Researcher: The site on ApaG is mostly β-strand, with greasy side chains lying among polar and charged ones. A binder has to cover the former while compensating the latter for any water it displaces. Ours is a 63-residue helical minibinder.

Target: MSNPSFRVDVQVTYLPHESAPDDELWGFAYTITITNTGDIAAQLMGRHWVIDDSRGNHQEVKGLGVVGKQPYLQPGESFQYTSGTRIKSPIGSMQGCYFCIADDTTVFETVIPAFALKAEGEETARVLH

Starting binder: SDEEVEEILDDMVRLGKMYKKWLKKALEEGDEEAWRKVREIYRETRRWVKRAGEIPLEKDGGI

The two are predicted to dock like this:
Amino acid sequence: MSNPSFRVDVQVTYLPHESAPDDELWGFAYTITITNTGDIAAQLMGRHWVIDDSRGNHQEVKGLGVVGKQPYLQPGESFQYTSGTRIKSPIGSMQGCYFCIADDTTVFETVIPAFALKAEGEETARVLH
Amino acid sequence: SDEEVEEILDDMVRLGKMYKKWLKKALEEGDEEAWRKVREIYRETRRWVKRAGEIPLEKDGGI
Repeated sequence: MSNPSFRVDVQVTYLPHESAPDDELWGFAYTITITNTGDIAAQLMGRHWVIDDSRGNHQEVKGLGVVGKQPYLQPGESFQYTSGTRIKSPIGSMQGCYFCIADDTTVFETVIPAFALKAEGEETARVLH
Repeated sequence: SDEEVEEILDDMVRLGKMYKKWLKKALEEGDEEAWRKVREIYRETRRWVKRAGEIPLEKDGGI
């Protein structure tokens, strides 16, 4: 019996230049590092993202691959990519999973732990009193 | 299409759940029907992997 496993590490960056607070839009980049921590080669086939802002807006995305690729990782190998999202509040969260399959056809989901999206130095924080 | 992608991913998840269920039963009970189901799901999953790999991937990821 195989023991397929991926580990997900996330780094988030606020993008002031991809944001328009006057139009209620805040942009973020997220850099994901995916490492095969299992004992069998496996492939990332698709993704499911759940995005919530602080105003009750909810967005879900399902797609094949990431950044136009379906990475195939040997034990110990890593794949890293950067992508982005925009939300309608300066604070929100993202979470989800990757849909993965090992060489022995075992299907497994790799959890993407929830991470915060937080704007820094946002224009709305400059309200003068 | 977004609908086609969602159906493909839903099928992958369904096949994975079925495989886990029937493999557990086959290992615990040694039931011949359970082993037959395991082999059938294995073959269906292989066909799914081939079909899923033929669909063009989105070139630009993101929002």

Modeller: Every structure and outcome here comes from a prediction model, with nothing measured in a lab.

Researcher: With the start as the baseline, is binding stronger or weaker for L9Q with K59R?

Modeller: Weaker, by prediction. The binder's first helix trades a hydrophobic leucine for polar glutamine, while its tail keeps a positive charge. Neither design is placed reliably on the target, so contacts cannot explain the drop.

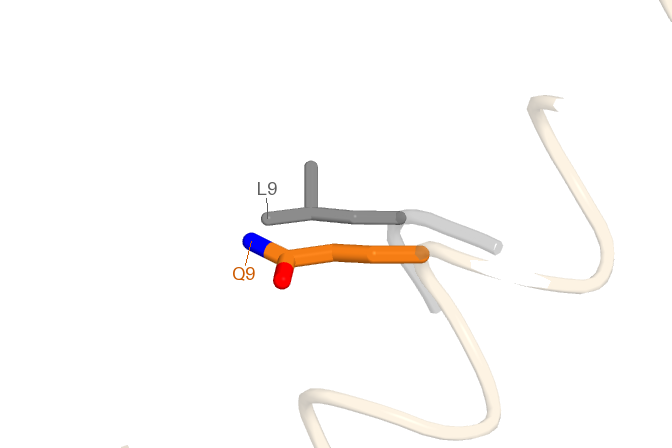
L9Q, with the old binder laid onto the new pose, the old side chain gray and the new orange; target residues, blue in close-ups, are too distant to be drawn. These views use one predicted model apiece and draw its polar contacts as dashes; the text follows the consensus of the predictions, so the two can differ.

Researcher: Is E6S with V13L bad news for binding?

Modeller: No, predicted binding rises, and this mutant becomes the baseline. The binder now has a credible position. On its first helix, Leu13 rests against target Phe99 and Glu109, while Ser6 grazes target Lys62. Leucine's longer reach may help, but so may removing the glutamate.

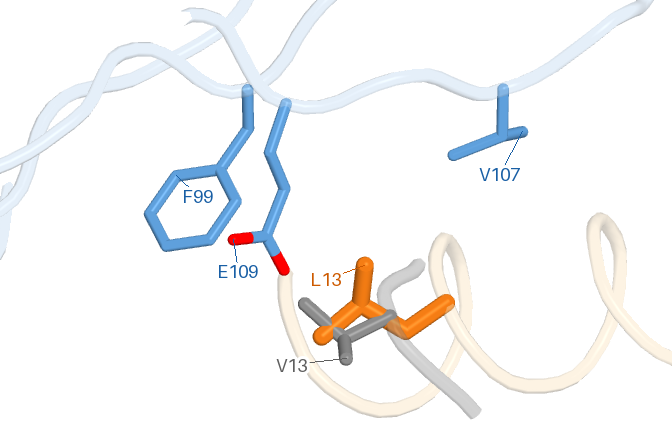
V13L, with target Phe99, Val107 and Glu109.

Researcher: Would G62L make the complex more or less stable?

Modeller: About equally stable in the model, so the baseline stays. In the binder's tail, Gly62 skims target Ser83 and Gly84, whereas Leu62 lies against target Ala29. Binder Ile63 leaves target Trp49, Ile51 and Val61 for Arg86, and binder Asp60 meets target Val67. The gains and losses may cancel.

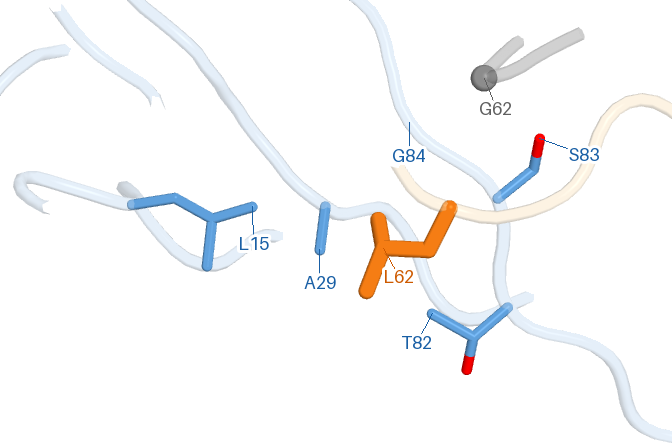
G62L, with the old binder laid onto the new pose, beside target Ala29, Ser83 and Gly84.

Researcher: Would L9Y make the binder better?

Modeller: Probably not; it looks far worse. Binder Leu9 nestles against target Leu64 and Phe99, and with tyrosine there is no dependable binding position. This hydrophobic patch probably has trouble accommodating a large ring with a polar tip.

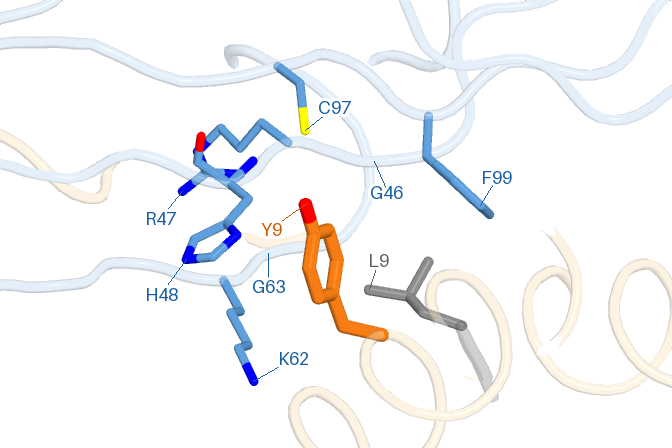
L9Y, with target Lys62, Gly63 and Phe99.

Researcher: Is the mutant with L9I and D60E a tighter or looser binder than the baseline?

Modeller: Looser, as modelled, and its placement is uncertain. Isoleucine branches nearer the backbone and may fit target Leu64 and Phe99 less well than leucine. Binder Asp60 has no consistent target partner, but lengthening it could also contribute.

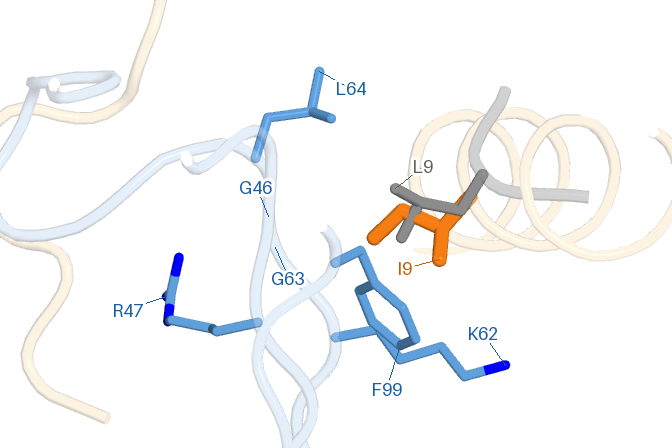
L9I, with target Gly63, Leu64 and Phe99.

Researcher: True or false: G16Q with Y19N would favor binding.

Modeller: False; the pair is predicted to disfavor it. On the binder's first helix, Gly16 just reaches target Val107, and Tyr19 brushes target Asp104 and Thr105. Glutamine might crowd its spot, or asparagine fall short, but the mutant's structure is too uncertain to say.

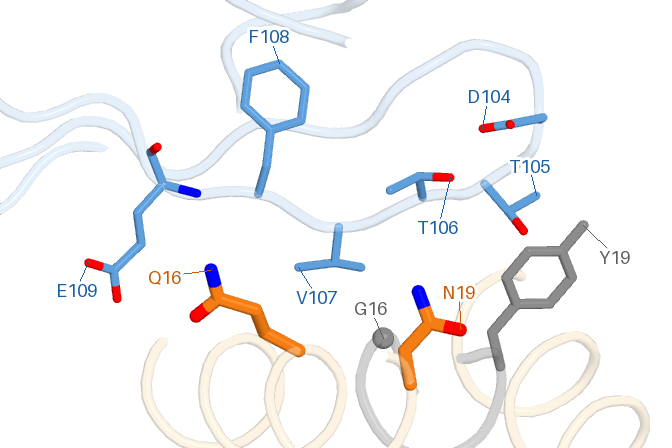
G16Q and Y19N, with target Asp104, Thr105 and Val107.

Researcher: Stronger or weaker binding with D60Y?

Modeller: Weaker, in the prediction. The binder's tail exchanges a small acid for an aromatic ring, and the complex loses its clear arrangement. Since Asp60 holds no steady contact with the target, the contacts don't explain this.

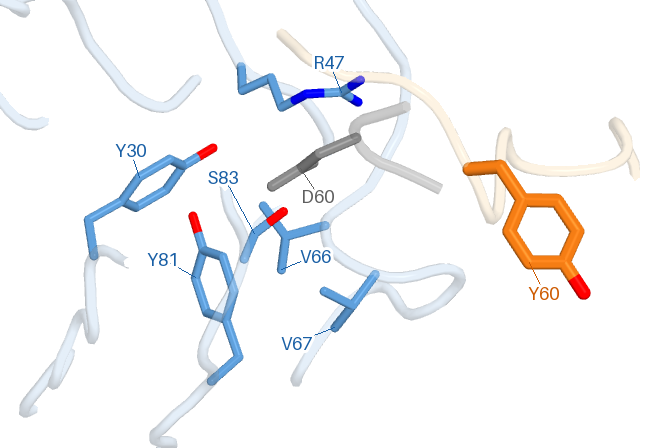
D60Y, with the mutant laid onto the earlier design's pose, near target Arg47, Val67 and Tyr81.

Researcher: Does G16Y with I63Y spell trouble?

Modeller: Yes, predicted binding suffers badly. The binder's last residue, Ile63, sits against target Trp49, Ile51, Val61 and Thr85 and shares a backbone hydrogen bond with target Gly84. Tyrosine could be too bulky there, or in place of binder Gly16 beside target Val107. The mutant cannot be placed with confidence.

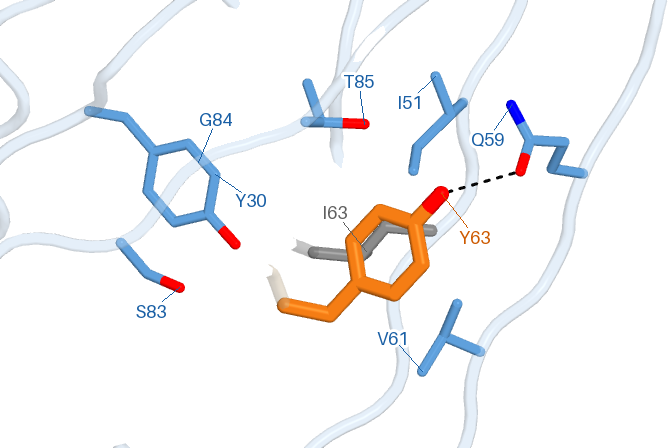
I63Y, with target Ile51, Val61, Gly84 and Thr85.

Researcher: If K59L went in, would the complex be more or less stable?

Modeller: Its computed stability is about equal, and the change is not kept. Binder Lys59 lightly touches target Val67 and Gly68, while leucine makes fuller hydrophobic contact with Val67. However, binder Ile63 again leaves target Trp49, Ile51 and Val61, now for Glu18, Gly27 and Phe28. The tail seems to trade one foothold for another.

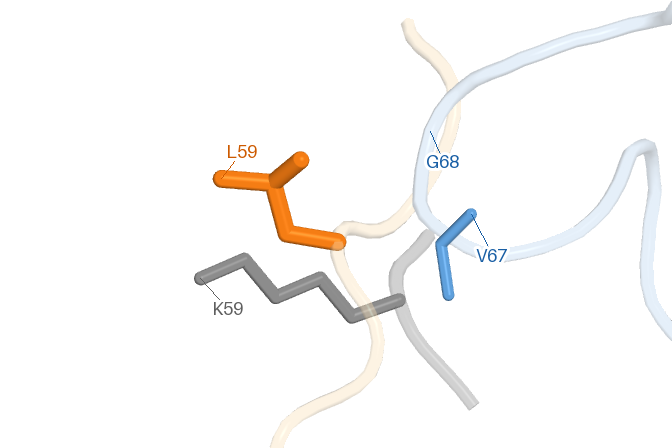
K59L, with target Val67 and Gly68.

Researcher: Would M12Y with G53Y improve the binder?

Modeller: Probably not; it looks much worse, with no settled position. Binder Met12, on the first helix, fits among target Met45, Phe99, Ile101 and Val107, where a flexible chain may suit better than a rigid ring. Binder Gly53, on the second helix, only grazes target Gln70, but bulk there could share the blame.

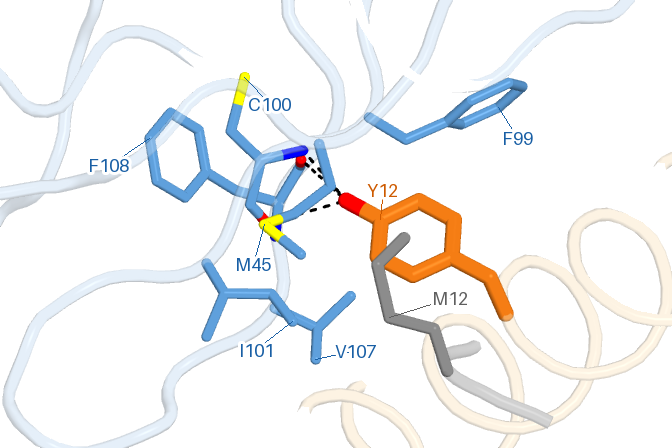
M12Y, with target Met45, Phe99, Ile101 and Val107.

Researcher: Tighter or looser with M12F and D60Y?

Modeller: Looser, by prediction, and again without a trustworthy structure. Phenylalanine is hydrophobic like methionine but may not mold to the same target cluster. D60Y is unfavorable alone, though, so this says little about phenylalanine itself.

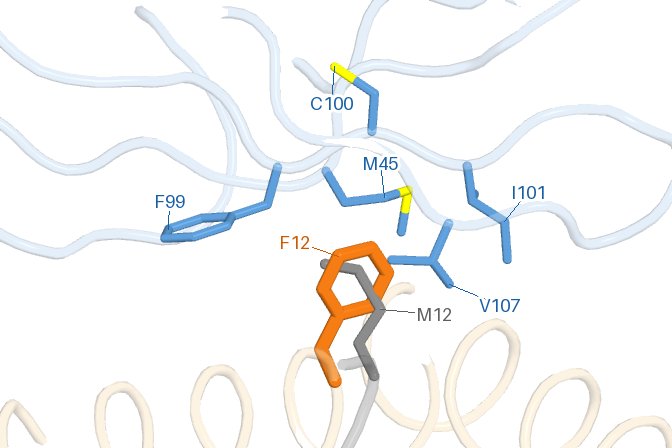
M12F, with target Met45, Phe99, Ile101 and Val107.

Researcher: True or false: L9I with Y19H would favor binding over the baseline.

Modeller: False; binding is expected to weaken, and the mutant's contacts are unclear. Isoleucine may again disturb the fit against target Leu64 and Phe99, while histidine offers less reach than tyrosine toward target Asp104 and Thr105. The two effects can't be separated.

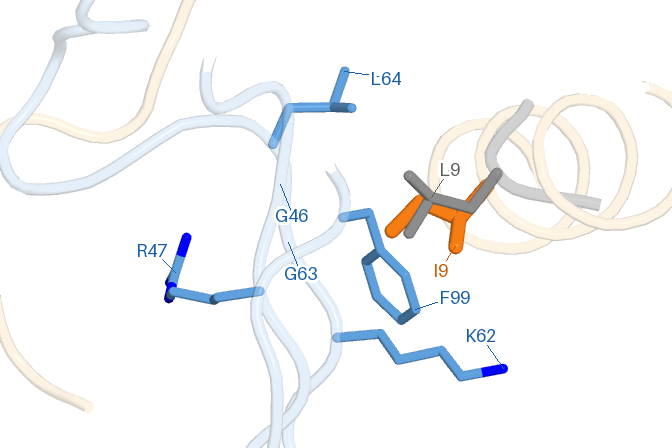
L9I, with target Lys62, Leu64 and Phe99.

Researcher: Which word fits binding with Y19R, stronger or weaker?

Modeller: Far stronger, as predicted, and this becomes the baseline. Where tyrosine only brushes the surface, binder Arg19 forms a salt bridge with target Asp104 and a hydrogen bond to its backbone. It also lies against target Thr105 and Thr106 and hydrogen-bonds to both. A long side chain with a positive, hydrogen-donating tip appears well matched to this oxygen-rich patch.

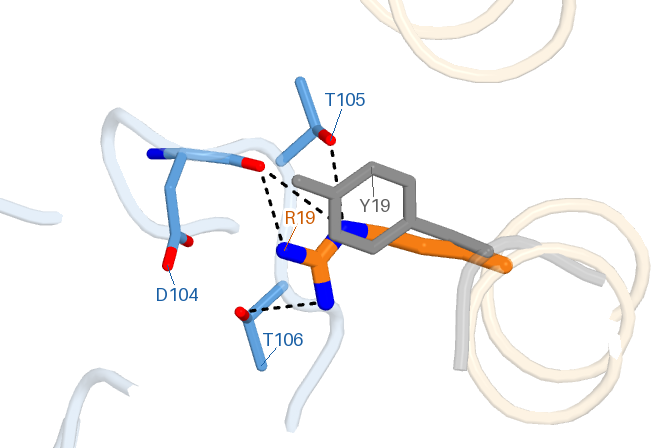
Y19R, with target Asp104, Thr105 and Thr106.

Researcher: Is Y42E with I63P bad news?

Modeller: No, modelled binding rises, and both changes join the baseline. On the binder's second helix, Glu42 leans on target Thr105 as tyrosine does. Binder Pro63 keeps the contacts with target Trp49, Ile51 and Val61 and a backbone hydrogen bond to target Arg47, but lets go of Gly84 and Thr85.

Elsewhere, binder Asp10 gains a salt bridge with target Lys62. Binder Arg19 loses its salt bridge, its hydrogen bond to target Thr105 and its packing against Thr106. These mixed shifts don't clearly explain the gain, and neither change can take the credit alone.

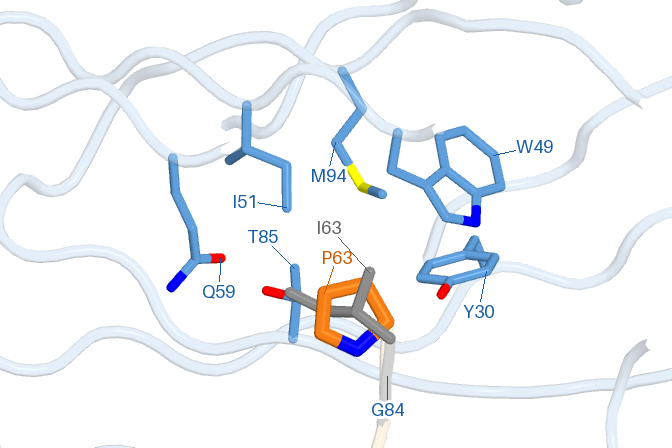
I63P, with target Trp49, Ile51, Gly84 and Thr85.

Researcher: Would L13V with G53K leave the complex more or less stable?

Modeller: About equally stable in the prediction, so the baseline stands. The shorter binder Val13 keeps target Phe99 but loses Glu109, while binder Lys53 hydrogen-bonds to target Gln43. Binder Val5 and Met12 pick up target Leu64 and Cys100 respectively, and binder Trp48 loses target Ile101. Either the changes offset each other or neither matters much here.

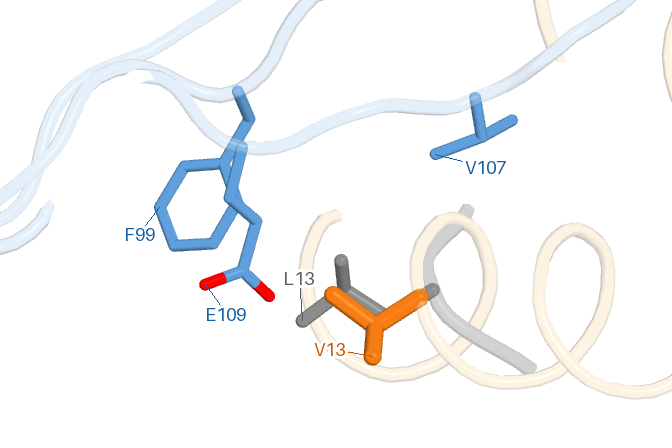
L13V, with target Phe99, Val107 and Glu109.

Researcher: Would R19Y make the binder better?

Modeller: Probably not; it looks worse. Binder Tyr19 still hydrogen-bonds to the backbone of target Asp104 and lies against Thr105 and Thr106, but lacks arginine's hydrogen bond to Thr106. The baseline has no salt bridge here, so arginine's advantage may come from that extra bond or from longer-range charge attraction.

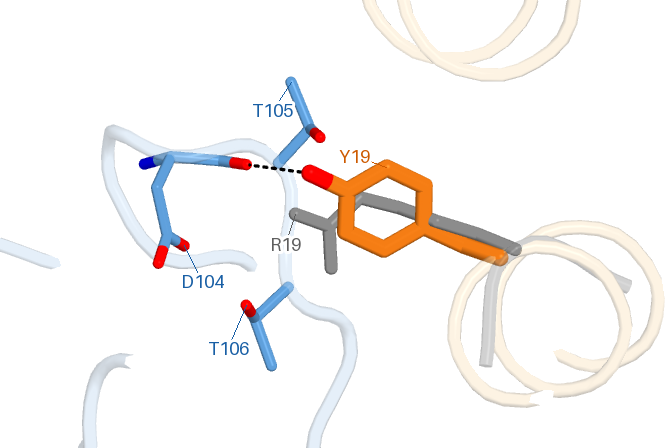
R19Y, with target Asp104, Thr105 and Thr106.

Researcher: Which design ranks best overall?

Modeller: The one carrying E6S, V13L, Y19R, Y42E and I63P. Its interface is modelled with confidence, and its predicted binding is far better than the start's.

Final binder: SDEEVSEILDDMLRLGKMRKKWLKKALEEGDEEAWRKVREIERETRRWVKRAGEIPLEKDGGP

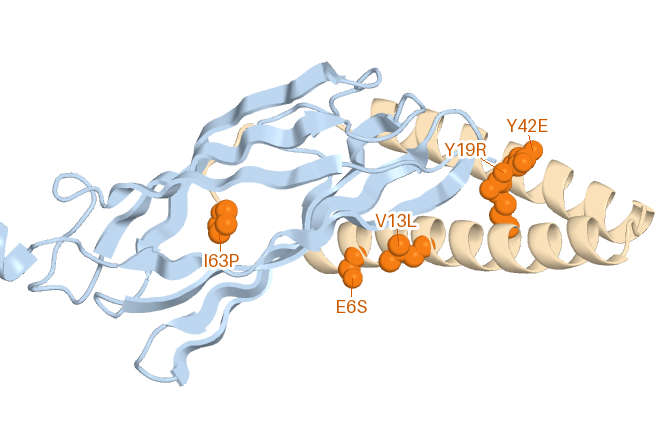
The whole final complex, with the target pale blue, the binder pale orange and side chains that differ from the start as orange spheres.

Researcher: What does this target want from a binder?

Modeller: The predictions favor nonaromatic hydrophobic side chains along the binder's first helix: Leu9, Met12 and Leu13 all meet target Phe99, though valine at 13 is tolerated alongside Lys53. Further along, they favor arginine at 19, donating hydrogen bonds around target Asp104 and Thr106. That preference holds with the swap made alone in both directions.

The second helix adds Trp48 against target Met45 and Ile101. In the binder's tail, Ile55 and Leu57 cover target Leu64, Glu58 pairs backbones with target Gly68, and a compact nonpolar residue at 63 meets target Trp49, Ile51 and Val61.

The predictions argue against tyrosine at binder positions 9 and 60, and against tyrosine in place of Arg19. Isoleucine or glutamine at 9, rings at 12 or 63, and bulk at 16 also look risky, though each appears only with another change. Extra leucines at 59 or 62 rearrange the tail without a predicted gain.